Mutating a nanobody against a phage head-tail connector protein

The target was a phage gp6-like head-tail connector protein from Bacillota, with the sequence: MTDLVKVKKDFITLSSLSEEEAGKYESLIYMETEYINSLLKNDGDENKNTVVFLCAARAYYQYVLTNQSEGITSFKAGDVSYSIDTSSNLENAKAICNFAFEQCTSLIKDKGFAFEAV

The starting nanobody (numbered sequentially, not by an antibody scheme) was: QVQLQESGGGLVQPGGSLRLSCAASGSSIIFDVVGWYRQDPGKGRELVALILKDGTPYYAGSVKGRFTISRDNAKNTVYLEMSSLKPEDTAVYYCNAYVISPSTGQQSFWGQGTQVTVSS

This is the structural model for those sequences.
């Protein structure tokens, strides 16, 4: 069974949320963790540090997507300083998630599908 | 062809410091993510730190406060400054650079590793 305390700790590190605020996302953390666990080749790999981090990175990507996507619409106005910062948060979250997945490709049954599900 | 070369490893006493470098050659690509990993023989690699294109850093809990990652895009080099080193920091340290290309998808490049040994 995946250690969700470790996943939440990595999610807090990535999101910079307080423990209290991060608690609002425990269902998201659980769902992403359960999804990744369903893709693992071997039982027991769910607690490897790279898998734990992948679970947290995916949860963080979904958090950013639902809470910070407003910045992408600011690109349409052509003013860049504030909008780029918001767009960078989403791009950064995606880059982290993809980076984490690349560390787990040997452990995952369906590499391409897991990437697209994010 | 992109090549990554780590340097700065060595033998150091507990409490000591080292600075690792990861220099990219063969391309002027600005990587989306660069990370430092470490690995004991026979074990999986552990993420130590990563740094994003805009310079935003992230650290594993085990090294937070002791390690600092930074990047110099003009020199195509990423640094890991390690202080207050402990015997459990002993490992081969690898850098990994990752880029997303709109035309070719995602690409990842690994260095060959540099040994860090923390021992009396």
């Amino acid at each position: 069974m995946t250690d969700l305390v470790k996943v939440k700790k990595d999610f807090i590190t990535l999101s910079s949320l307080s423990e209290e605020e991060a608690g609002k996302y425990e269902s998201l953390i659980y769902m992403e963790t359960e999804y990744i666990n369903s893709l693992l080749k071997n039982d027991g790999d769910e607690n490897k540090n790279t898998v734990v981090f992948l679970c947290a990175a995916r949860a963080y990507y979904q958090y950013v997507l639902t809470n910070q996507s407003e910045g992408i619409t600011s690109f349409k106005a052509g003013d860049v300083s504030y909008s780029i910062d918001t767009s960078s948060n989403l791009e950064n979250a995606k880059a982290i998630c993809n980076f984490a997945f690349e560390q787990c490709t040997s452990l995952i049954k369906d590499k391409g599908f897991a990437f697209e599900a994010v | 062809q992109v090549q990554l070369q780590e340097s700065g490893g060595g033998l150091v006493q507990p409490g000591g410091s080292l600075r690792l470098s990861c220099a990219a050659s063969g391309s002027s690509i600005i990587f989306d993510v660069v990370g430092w990993y470490r690995q004991d023989p026979g074990k999986g690699r552990e993420l130590v730190a990563l740094i994003l294109k805009d310079g935003t850093p992230y650290y594993a809990g085990s090294v937070k406060g002791r390690f600092t990652i930074s990047r110099d895009n003009a020199k195509n080099t990423v640094y890991l400054e390690m202080s207050s080193l402990k015997p459990e920091d002993t490992a081969v340290y690898y850098c990994n650079a990752y880029v997303i290309s709109p035309s070719t998808g995602q690409q990842s490049f690994w260095g060959q590793g540099t040994q860090v040994t923390v021992s009396s």

Binding was never measured, and every structure and outcome described here was computed.

The first mutant carried T56S, and its predicted affinity declined. Serine keeps the hydroxyl of threonine but lacks its methyl group. Neither the starting design nor this CDR2 mutant could be placed reliably on the target, so no contact accounted for the decline.

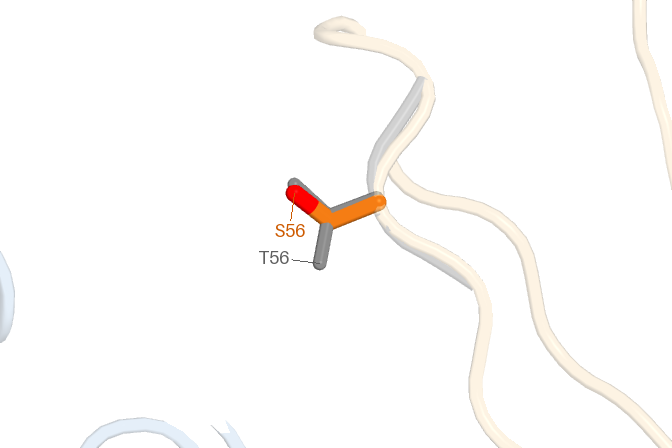
T56S, with the old binder laid onto the new pose and no target residue near enough to draw; close-ups show the old side chain in gray, the new in orange and target residues in blue. Dashes in these pictures mark polar contacts in a single prediction; the description keeps to bonds found in a majority of the models.

With L52G, the binder was expected to hold the target less avidly. The mutation removed a hydrophobic side chain from CDR2 and freed the backbone there. Either change could have been costly, but the binding mode remained too uncertain to tell.

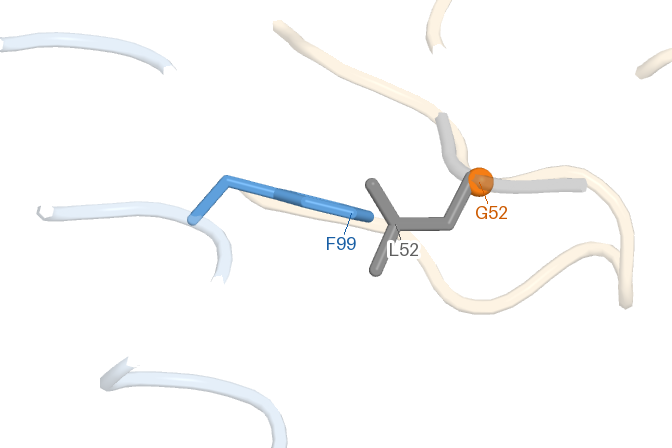
L52G and target Phe99, with the old binder laid onto the new pose.

Y98N was predicted to be of little consequence for binding. The small amide that replaced this CDR3 aromatic ring made no consistent contact with the target, and the tyrosine had no well-defined placement for comparison. The starting design remained the incumbent, the best design so far.

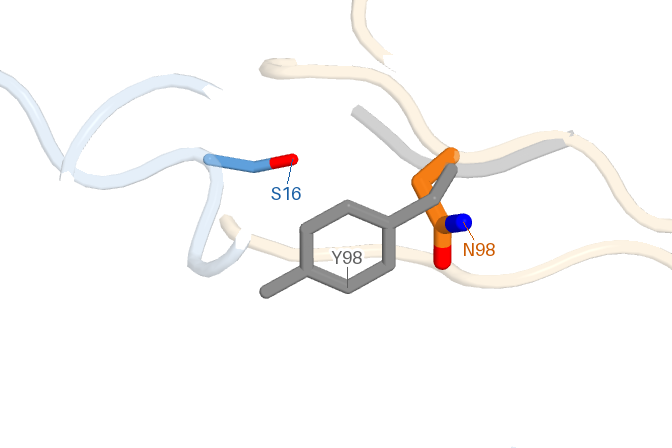
Y98N and target Ser16, with the old binder laid onto the new pose.

The modelled interaction of the Y58M mutant lost strength against the incumbent. A flexible thioether replaced a rigid ring and its hydroxyl in CDR2. With both complexes poorly defined, the loss could not be traced to a contact.

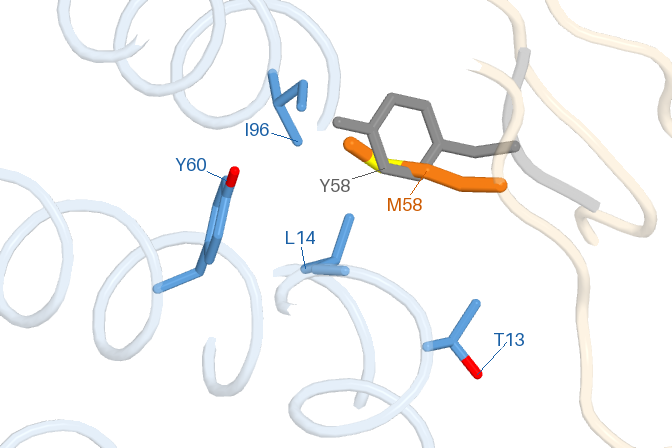
Y58M with target Thr13, Leu14, Tyr60 and Ile96.

The affinity of the I100G mutant was estimated to be higher than the incumbent's, and the mutation was carried forward. Gly100, in CDR3, had no persistent contact with the target, yet the nanobody now adopted a recognizable pose. The benefit was presumably indirect: removing a branched side chain may have relieved crowding or let the loop bend more favorably.

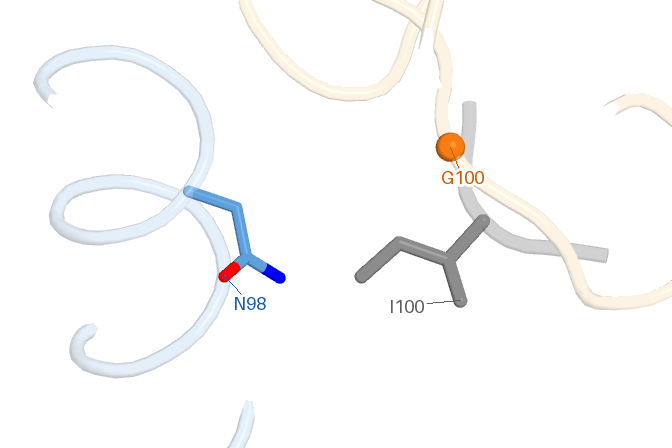
I100G with target Asn98.

Y98D, made on this new background, decreased the predicted affinity. In the incumbent, binder Tyr98 lay against Asn98, Phe99 and Glu102 of the target, whereas the mutant had no dependable pose. Aspartate offers little nonpolar surface to a phenylalanine and would bring negative charge near a glutamate, both plausible reasons for the loss.

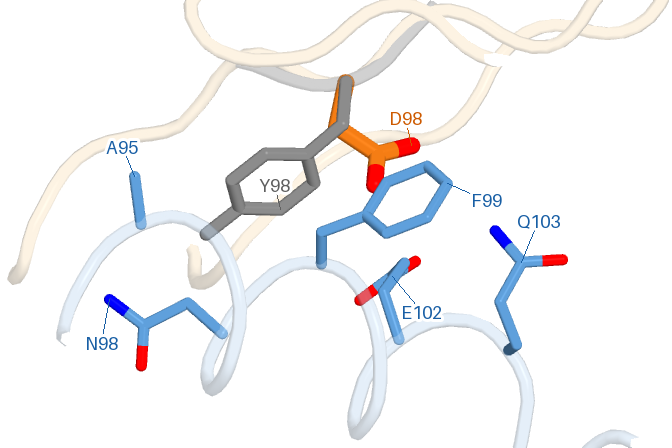
Y98D with target Asn98, Phe99 and Glu102, the mutant laid onto the earlier design's pose.

For the Q107R mutant, computed affinity improved, and it became the incumbent. Gln107 in CDR3 had only grazed target Glu102, while arginine packed against it. A long, positively charged side chain probably suited this acidic neighbor, although no salt bridge was evident. The gain came despite the loss of a hydrogen bond between binder Asn96 and target Gln103.

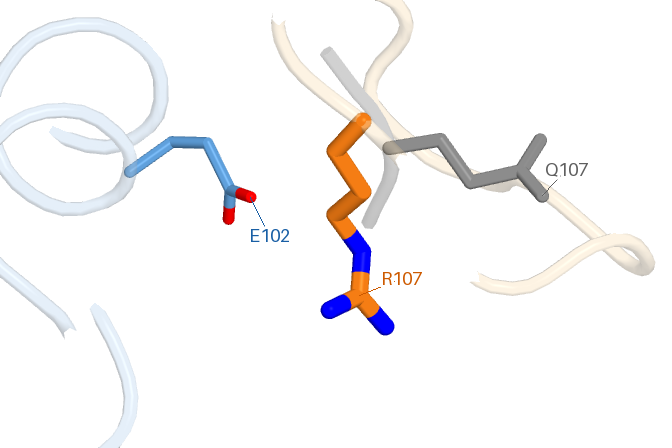
Q107R with target Glu102.

With D54I, the model had the binder holding the target far less avidly. Asp54 in CDR2 had lightly touched target Ser88 and Asn92, and isoleucine kept only a marginal contact with Asn92. Such small differences did not explain so large a loss. Possibly a hydrocarbon side chain was ill suited to these polar neighbors, or it disturbed the shape of the loop.

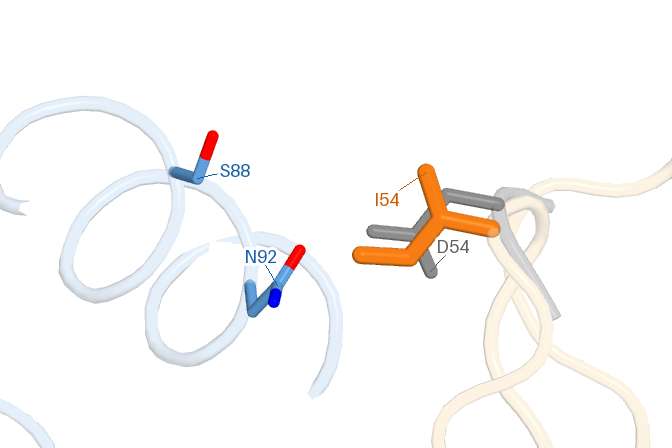
D54I with target Ser88 and Asn92.

L50Y was predicted to be very harmful to binding. Leu50 in CDR2 had rested against target Phe99, but with tyrosine there the nanobody no longer settled into a clear pose. The larger, more rigid side chain may not have fitted the space that leucine occupied.

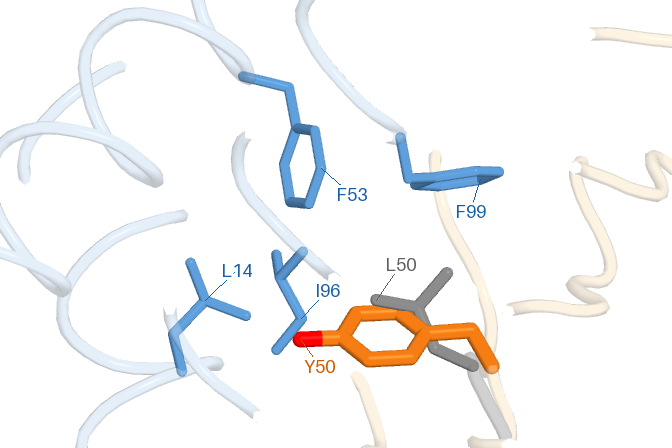
L50Y with target Leu14, Phe53, Ile96 and Phe99, the mutant laid onto the earlier design's pose.

The interaction computed for R107H was weaker than the incumbent's. Histidine packed against target Glu102 as arginine had, so the contacts did not distinguish them. Histidine is shorter and mostly uncharged at neutral pH, however, which suggested that arginine's charge or reach had mattered.

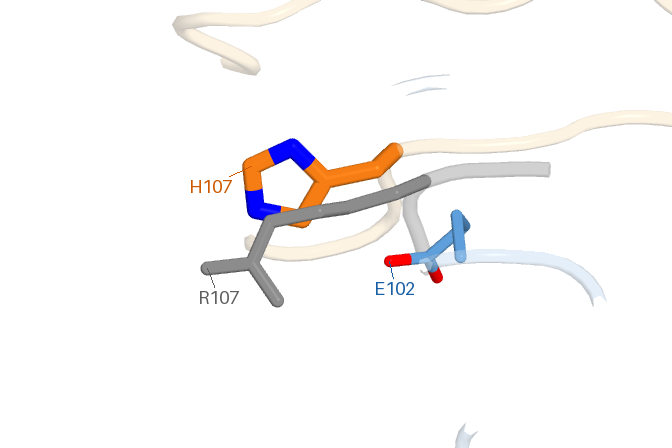
R107H with target Glu102.

For Y58H, affinity was estimated to be far higher than the incumbent's, and the mutation was retained. Tyr58 had packed against target Leu14 and Ile96. Histidine gave up Ile96 but stayed against Leu14 and formed a hydrogen bond to its backbone. Elsewhere, binder Asn96 came to rest on target Phe99, while binder Leu50 lost contact with it. A compact ring able both to pack and to hydrogen-bond seemed to suit this site, and methionine, tried earlier, could not have offered the same bond.

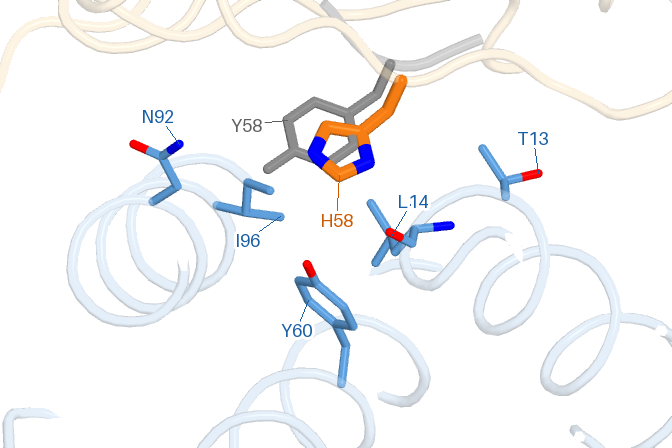
Y58H with target Thr13, Leu14, Tyr60, Asn92 and Ile96.

S108E sharply decreased the modelled affinity. Ser108 in CDR3 had sat against target Glu102. In the mutant the pose shifted, leaving the new glutamate just brushing target Asn92 and returning binder Leu50 to target Phe99. Repulsion between the glutamates, along with the added bulk, was a likely cause.

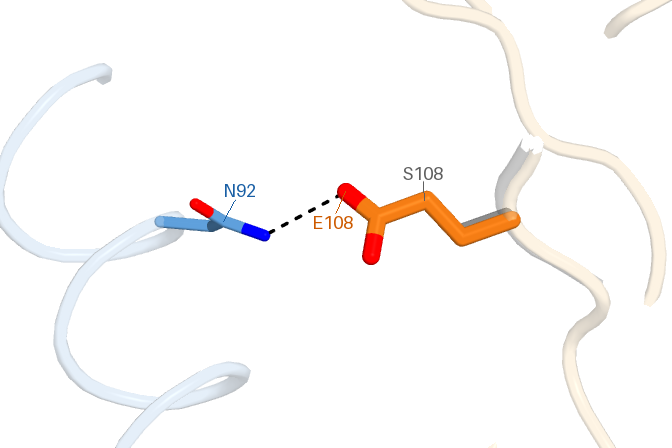
S108E and target Asn92, with the old binder laid onto the new pose.

For the Y98V mutant, predicted affinity fell steeply. Valine kept the contact with target Phe99 but no longer reached target Asn98 or Glu102. Other contacts rearranged, as binder Tyr37, Leu47 and Leu50 gained packing against target Gln103, Phe99 and Phe53, respectively. Meanwhile, binder Leu50 left target Ile96, binder Asn96 left target Phe99, and His58 lost its hydrogen bond to the target backbone. Hydrophobic character alone apparently could not replace the broad tyrosine ring.

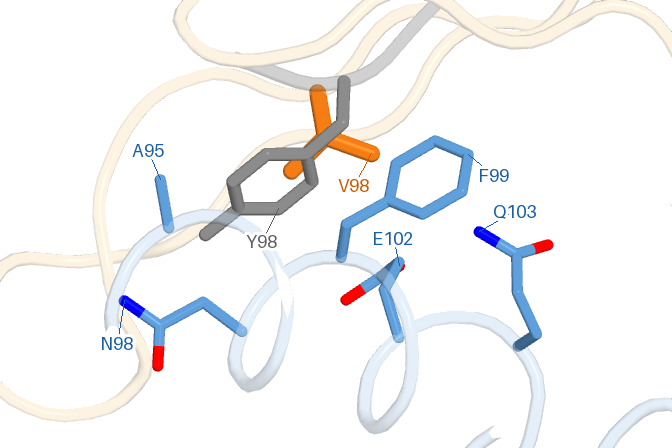
Y98V with target Asn98, Phe99 and Glu102.

With Y98R, the nanobody was expected to bind much less avidly. It adopted a different pose, in which arginine hydrogen-bonded to target Tyr60 and the backbone of target Leu14 instead of covering the patch around Phe99. These bonds evidently did not compensate for what was lost. Of the replacements for Tyr98, only asparagine had been tolerated, and that was before the binder had a defined pose, when the ring may have had little to contribute.

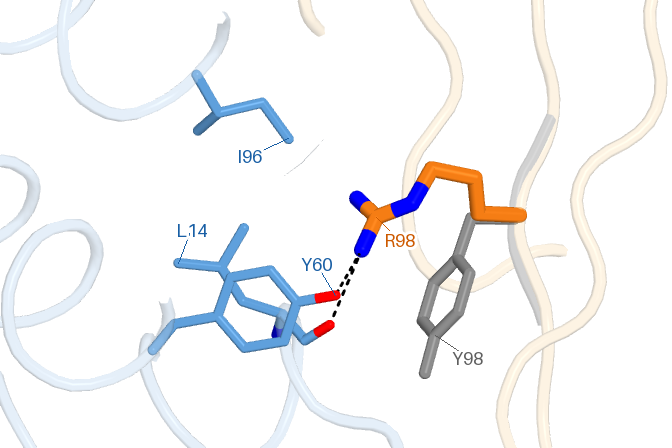
Y98R with target Leu14, Tyr60 and Ile96, the old binder laid onto the new pose.

R107P was detrimental to binding in the prediction. Arg107 touched target Glu102 only lightly in this incumbent, whereas proline packed against it, and binder Asp54 also gained a hydrogen bond to target Ser88. The contacts therefore did not explain the decline. As with histidine, the loss of positive charge may have mattered, since electrostatic attraction does not require close packing. Proline may also have constrained CDR3.

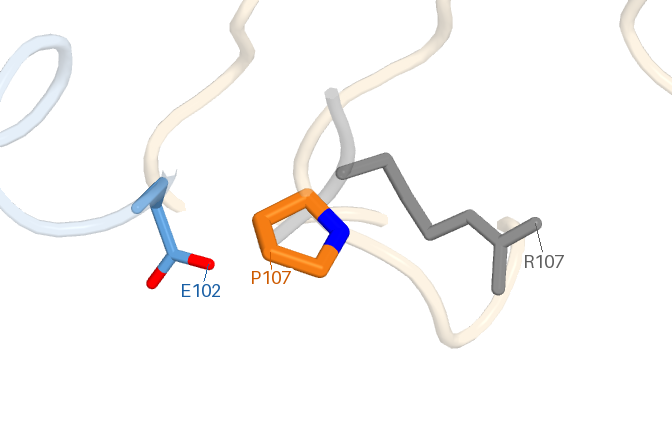
R107P with target Glu102.

The modelled interaction of the L50A mutant lost much of the incumbent's strength. Leu50 had packed against target Ile96, but the mutant bound in another pose, with alanine against target Tyr30. Since the larger tyrosine had also fared badly, this position appeared to need a hydrophobic side chain of about leucine's size.

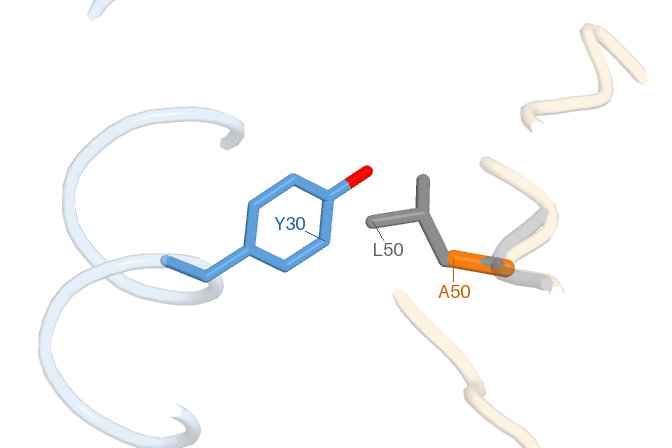
L50A and target Tyr30, with the old binder laid onto the new pose.

The best design overall was Y58H/I100G/Q107R, which had a confidently modelled interface and was predicted to bind far better than the starting nanobody. Its sequence was: QVQLQESGGGLVQPGGSLRLSCAASGSSIIFDVVGWYRQDPGKGRELVALILKDGTPHYAGSVKGRFTISRDNAKNTVYLEMSSLKPEDTAVYYCNAYVGSPSTGQRSFWGQGTQVTVSS

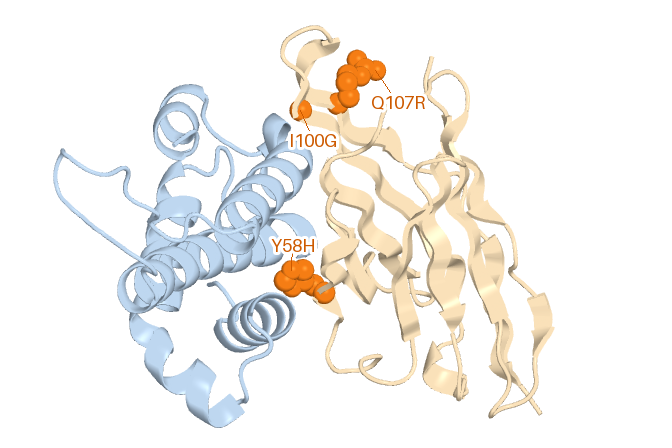
The final complex, with the target in pale blue, the binder in pale orange and the side chains that differ from the start as orange spheres.

The predictions favored a binder that covered the target's hydrophobic helical surface around Ile96 and Phe99. Binder Tyr98 spanned target Asn98, Phe99 and Glu102, and binder Leu50 and Leu52 met target Ile96, with Leu52 also reaching Asn92. A broad ring at binder position 98 and a medium-sized aliphatic side chain at 50 were preferred. Binder Val33, Tyr37 and Asn96 also packed on target Phe99, and Leu47 on target Phe53, although these positions were never mutated.

Around that core, the predictions favored polar partners: histidine at binder position 58 for the backbone of target Leu14, and aspartate at 54, which hydrogen-bonded to target Asn92 in the final complex. The framework added hydrogen bonds from Tyr37 to target Gln103 and from the Arg45 backbone to target Asn49. Near target Glu102, the preferred binder residues were a small serine at 108 and arginine at 107, while glycine at 100 seemed to help indirectly. The predictions disfavored acidic side chains facing Glu102, a much larger or smaller residue at 50, a hydrophobic one at 54, and loss of the Tyr98 ring once the pose was established.